# Fitting a nanobody to a DUF6455 protein

How can one binder satisfy a surface that is both oily and charged? On this DUF6455 domain-containing protein from Paracoccaceae, helices present hydrophobic side chains beside arginines, and a neighbouring loop offers backbone hydrogen bonds. A nanobody must cover the oily parts without stranding the polar groups. The structures here are models, so every effect on binding is a prediction, not a measurement.

Target sequence: MAEDNYLRWGAIFDERMNIRRQVMDALGIDLPKSIDEETREAIRRSIINCLGCKHTRSCIGWLTLADATGGPPDFCPNKEVLEMLKSKSG

Starting nanobody: QVQLVESGGGLVQAGGSLRLSCAASRSISGIFLMGWYRQAPGKQRELVADIILGELIVYADSVKGRFTIARDNAKNTAYLQMNSLKPEDTAVYYCNADTVANLRGRLWGQGTQVTVSS

Numbering is sequential along each chain. Every replacement is in the nanobody, and each candidate is compared with the parent sequence, the best design so far.

## Tyrosine in place of Ile52

Ile52, in CDR2, rests against the target's Ile43. With tyrosine there, the candidate is predicted to bind worse and is set aside. No reliable binding arrangement emerges, perhaps because the ring needs more room than this spot offers.

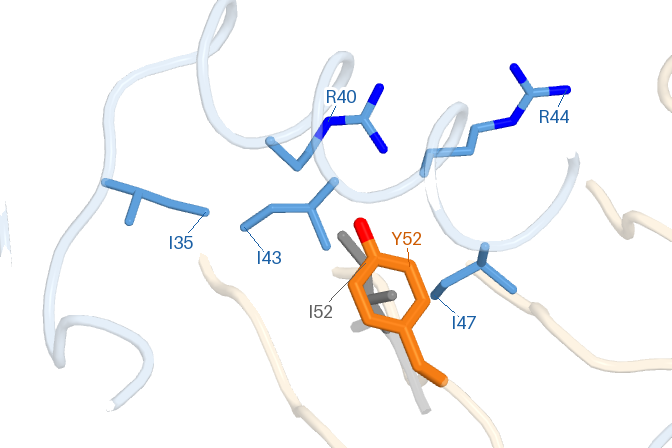
Tyrosine in place of Ile52 near target Arg40, Ile43 and Ile47, with the old side chain gray, the new one orange and target residues blue. Dashes in these pictures mark polar contacts in a single prediction; the text follows the consensus of the predictions, so the two can differ.

## Tyrosine in place of Leu103

In CDR3, Leu103 touches the target's Leu51. Tyrosine leaves predicted affinity essentially level, so leucine stays. The ring reaches target Ile48 as well as Leu51, and nanobody Val100 picks up target Phe13, but the extra contact brings no evident benefit.

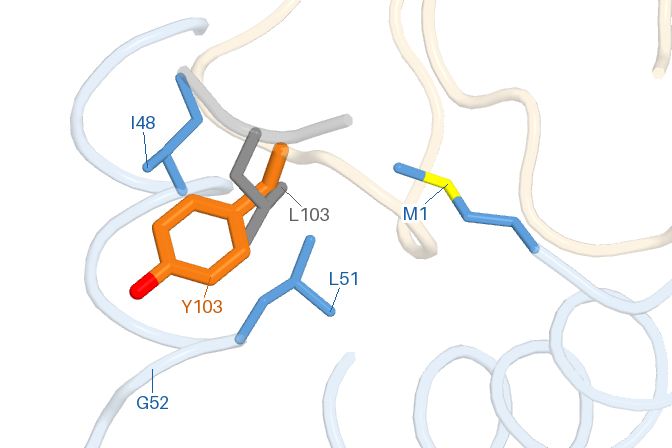
Tyrosine in place of Leu103, with target Ile48 and Leu51.

## Histidine in place of Phe32

Phe32 of CDR1 lies against the target's Phe13, Ile47, Ile48 and Leu51. Histidine is predicted to weaken binding, and the complex becomes uncertain. A smaller, more polar ring probably suits this oily patch poorly.

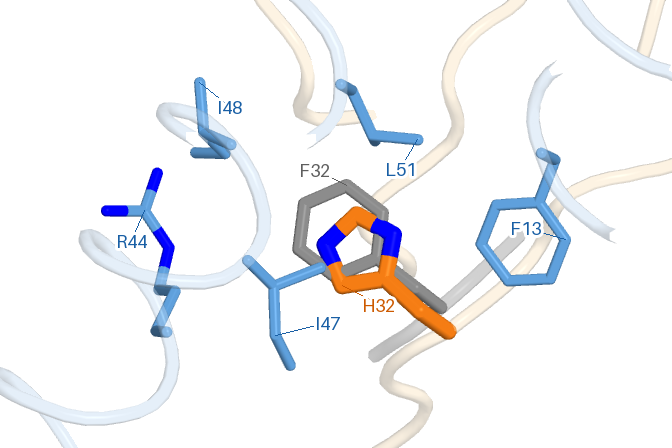
Histidine in place of Phe32, with target Phe13, Ile47, Ile48 and Leu51.

## Valine in place of Phe32

Valine now faces the same target patch. The modelled interaction gets weaker, again without a dependable pose, and Phe32 remains. Since valine is nonpolar, the two results suggest that the site needs phenylalanine's reach as well as its hydrophobicity.

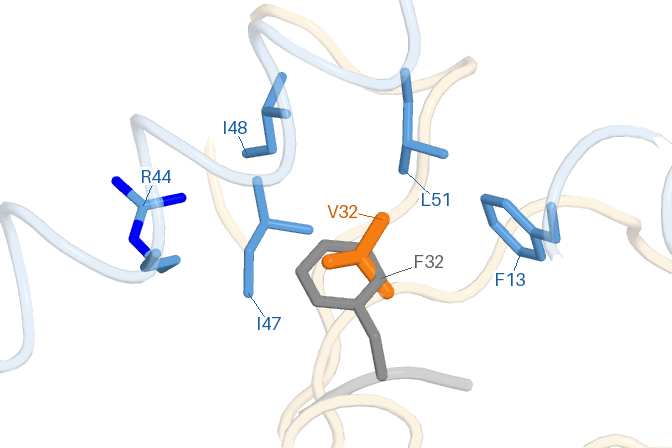
Valine in place of Phe32, with target Phe13, Ile47, Ile48 and Leu51.

## Isoleucine in place of Val100

Val100, in CDR3, contacts the target's Trp9 and Leu51. Predicted affinity rises with isoleucine, and this candidate becomes the parent sequence. Ile100 keeps both partners and adds target Ile12 and Phe13, while nanobody Leu103 gains target Ile48. The extra carbon plausibly improves the fit against the helix.

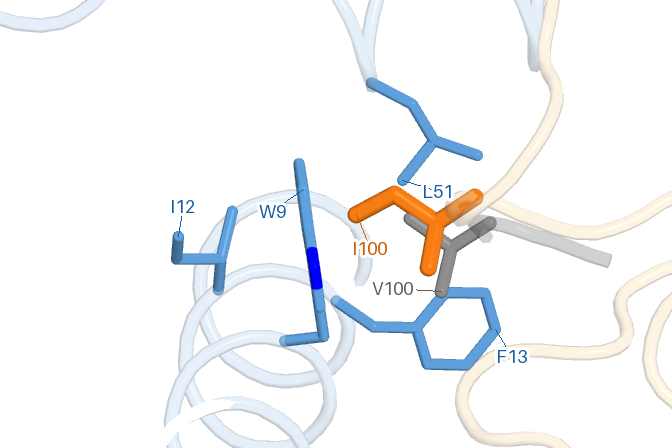
Isoleucine in place of Val100, with target Trp9, Ile12, Phe13 and Leu51.

## Methionine in place of Leu103

Leu103 now meets both Ile48 and Leu51 of the target. The methionine candidate is inferior by the score and is dropped. It retains only Leu51, so its flexible chain may cover this surface less well than leucine or tyrosine.

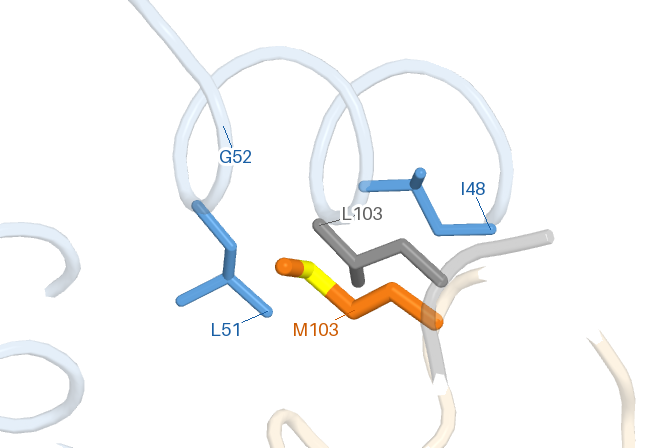
Methionine in place of Leu103, with target Ile48 and Leu51.

## Leucine in place of Ile52, asparagine in place of Leu56, tryptophan in place of Ile100

In CDR2, Ile52 and Leu56 both touch target Ile43, while Ile100 covers target Trp9, Ile12, Phe13 and Leu51. Together, the replacements are predicted to strengthen binding, and all three enter the parent sequence.

Leu52 adds target Arg40, Asn56 hydrogen-bonds to the backbone of target Pro32 and leans on Ile35, and Trp100 keeps isoleucine's partners. Some contacts vanish, including the hydrogen bond from nanobody Tyr37 to target Arg40. Better anchoring to the loop may help, but no single replacement can be credited.

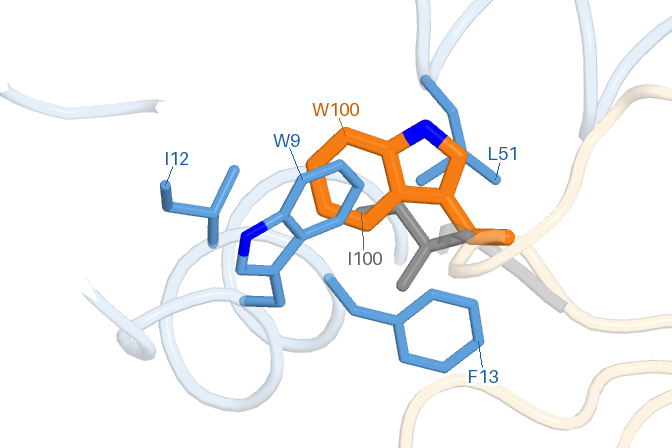
Tryptophan in place of Ile100, with target Trp9, Ile12, Phe13 and Leu51.

## Asparagine in place of Asp50, lysine in place of Asn56, isoleucine in place of Ala101

Asp50 of CDR2 forms a salt bridge with target Arg40, Asn56 holds the target's Pro32 backbone, and Ala101 of CDR3 grazes target Trp9. Predicted affinity falls sharply, so the parent sequence stands. No trustworthy pose remains. Neutralizing Arg40's partner while adding a positive charge nearby is a plausible cause, though the effects cannot be separated.

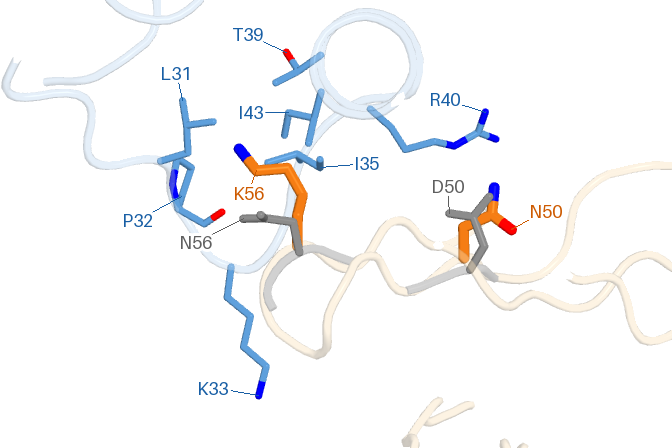
Lysine in place of Asn56 and asparagine in place of Asp50, laid onto the earlier pose near target Pro32, Ile35 and Arg40.

## Histidine in place of Ser29

Ser29, in CDR1, only brushes the target's Gly10. With histidine, the modelled interaction is about as strong as before, and serine is retained. His29 lies against target Tyr6 and Gly10 and makes a backbone hydrogen bond to Tyr6, so new contacts alone do not guarantee a gain.

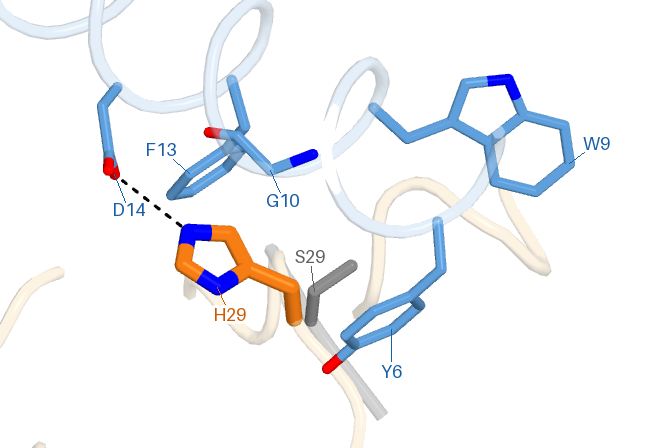
Histidine in place of Ser29, with target Tyr6, Trp9 and Gly10.

## Leucine in place of Trp100

Trp100 spans the target's Trp9, Ile12, Phe13 and Leu51. The leucine candidate is predicted to bind far worse and is discarded. Leu100 keeps only Trp9 and Phe13, the nanobody shifts, and its Phe32 also loses target Leu51. That rearrangement may be the cost. Size alone is an unlikely explanation, since valine and isoleucine both supported binding in earlier models.

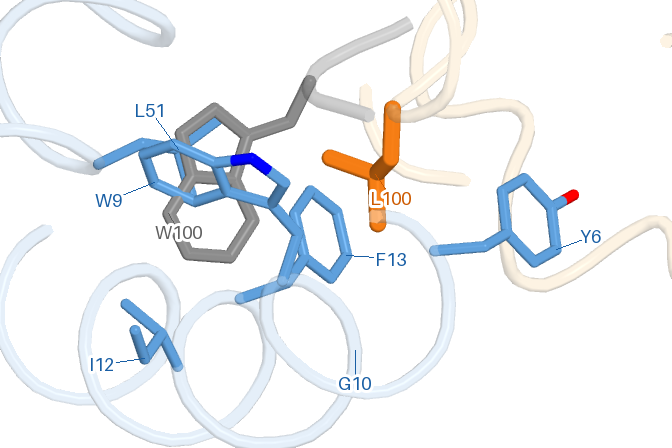
Leucine in place of Trp100, with target Trp9, Ile12, Phe13 and Leu51.

## Phenylalanine in place of Ser29, glutamate in place of Asp98

Ser29 has little contact beyond a touch on target Gly10, while Asp98 of CDR3 lies against target Arg44 in a salt bridge. The modelled interaction gets stronger, and both replacements are carried forward.

Phe29 covers target Tyr6 and Gly10, and Glu98 preserves the bridge, although nanobody Trp100 loses target Trp9 and Phe32 loses target Leu51. Glycine leaves room for a ring, but histidine reached the same residues without benefit. The gain could reflect the oilier ring, the longer acid or both.

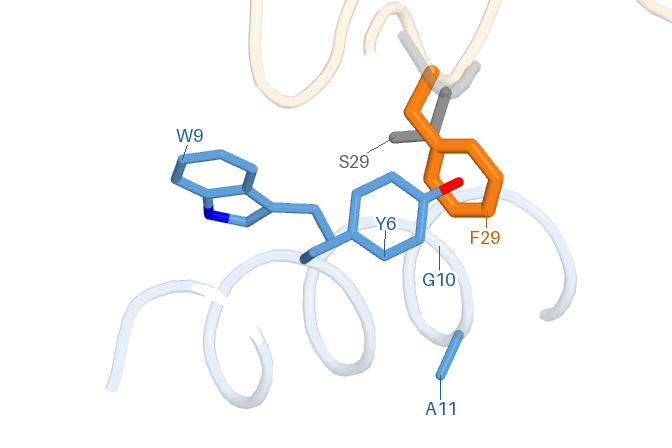
Phenylalanine in place of Ser29, with target Tyr6, Trp9 and Gly10.

## Tyrosine in place of Leu52

Leu52 nestles among the target's Arg40, Ile43 and Arg44. Tyrosine makes the modelled interaction much weaker, so leucine is kept. Tyr52 adds target Ile47 and a hydrogen bond to Arg40, yet nanobody Phe29 loses target Gly10 and Val58 loses target Glu37. As with the earlier tyrosine here, the ring may be too bulky for the surrounding interface to settle well.

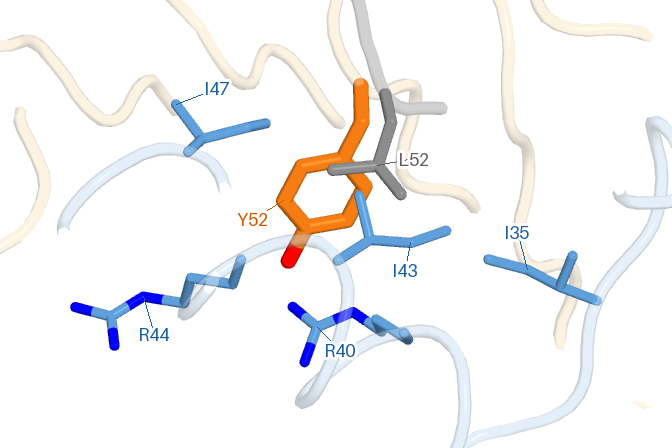
Tyrosine in place of Leu52, with target Arg40, Ile43, Arg44 and Ile47.

## Glutamate in place of Gly54, threonine in place of Glu98, phenylalanine in place of Arg106

Gly54 of CDR2 has no lasting target contact. Glu98 pairs with target Arg44, while Arg106 of CDR3 puts a like charge near that arginine. This candidate is far inferior by the score, lacks a credible pose and goes no further. Losing the salt bridge may outweigh any relief from repulsion, or the loop may need glycine's flexibility.

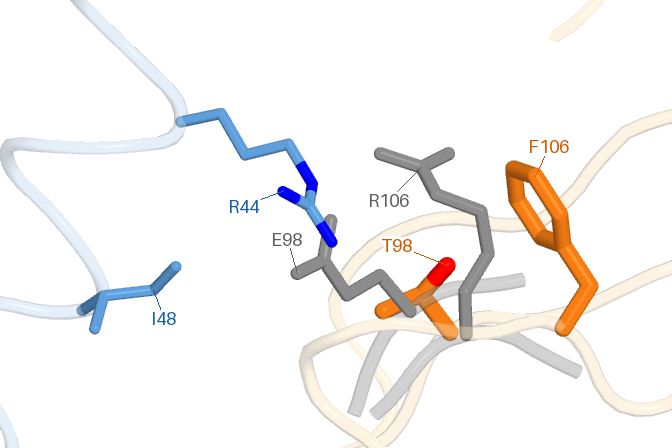
Threonine in place of Glu98 and phenylalanine in place of Arg106, with target Arg44 and Ile48.

## Histidine in place of Ile57, glutamine in place of Trp100

Ile57 of CDR2 makes backbone-to-backbone hydrogen bonds with target Lys33 and Ile35 and rests on Lys33. Trp100 now touches target Ile48 and Leu51. Predicted affinity hardly moves, and neither replacement is adopted.

His57 keeps the backbone bonds, which need no particular side chain, and adds target Ser34. Gln100 meets target Phe13 and Leu51. Position 100 may therefore tolerate some polarity, unless the two effects offset each other.

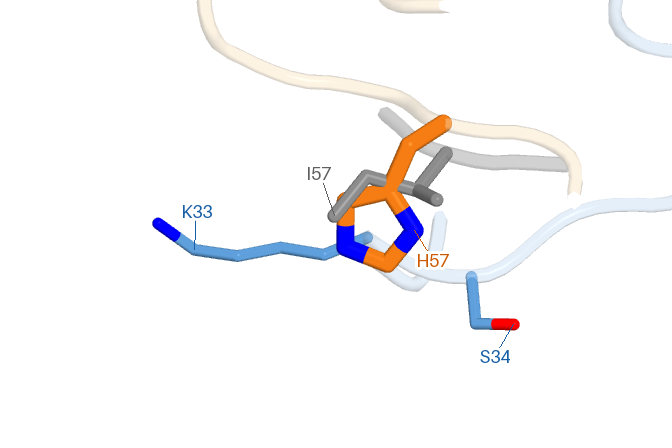
Histidine in place of Ile57, with target Lys33 and Ser34.

## Leucine in place of Val58

Val58, in CDR2, contacts the target's Ile35, Glu37 and Arg40. With leucine the nanobody is predicted to bind better, making this the new parent sequence. Leu58 trades Ile35 for Asp36 and keeps the other two. Its longer reach probably fits the nonpolar portions of these charged residues more snugly.

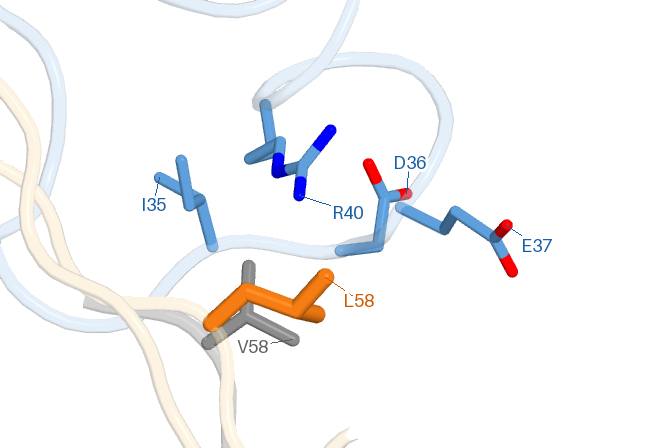
Leucine in place of Val58, with target Ile35, Asp36, Glu37 and Arg40.

## Tyrosine in place of Leu33, serine in place of Asp50, lysine in place of Leu58

Leu33 of CDR1 skims target Arg40 and Arg44, Asp50 pairs with Arg40, and Leu58 lies against target Asp36, Glu37 and Arg40. The combination is predicted to weaken binding greatly and is not kept. No pose is convincing. Once again Arg40 loses its acid and gains a lysine neighbour, a likely problem, though tyrosine's bulk could contribute.

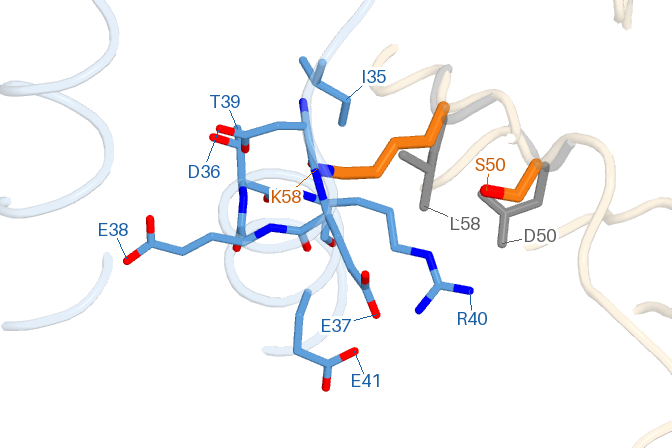
Lysine in place of Leu58 and serine in place of Asp50, laid onto the earlier pose near target Asp36, Glu37 and Arg40.

## What this target wants from a binder

The best design carries Phe29, Leu52, Asn56, Leu58, Glu98 and Trp100. It has a confidently modelled interface and is predicted to bind far better than the starting nanobody.

Final nanobody: QVQLVESGGGLVQAGGSLRLSCAASRSIFGIFLMGWYRQAPGKQRELVADILLGENILYADSVKGRFTIARDNAKNTAYLQMNSLKPEDTAVYYCNAETWANLRGRLWGQGTQVTVSS

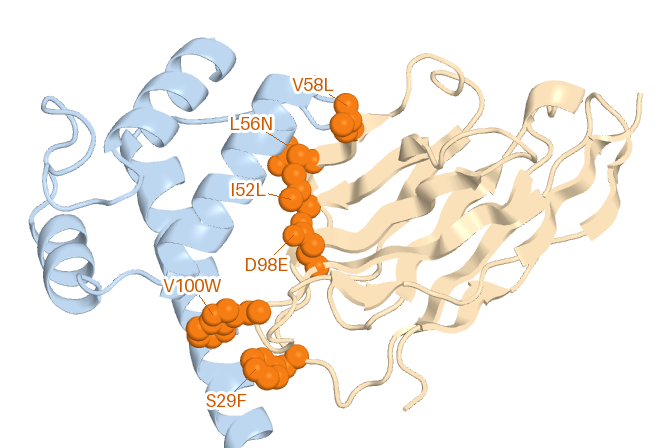
The final complex, with the target pale blue, the nanobody pale orange and the side chains that differ from the start as orange spheres.

The predictions favor a large hydrophobic ring at nanobody position 32, facing target Phe13, Ile47 and Ile48, and a compact aliphatic side chain at 52, against target Ile43. Leucine suits position 58, and Phe29 covers target Tyr6 and Gly10. Position 100 follows no simple rule: tryptophan is retained against target Leu51, while leucine fares badly.

They also favor acids opposite the target's arginines: Asp50 for Arg40 and Glu98 for Arg44, with the untested Glu55 pairing with Arg21. Nanobody Asn56 and the backbone of position 57 hold the target loop from Pro32 to Ile35.

The models argue against tyrosine at 52, histidine or valine at 32, methionine at 103, and combinations that remove the acid at 50 or 98. Throughout, they favor a close fit with paired charges over simply adding contacts.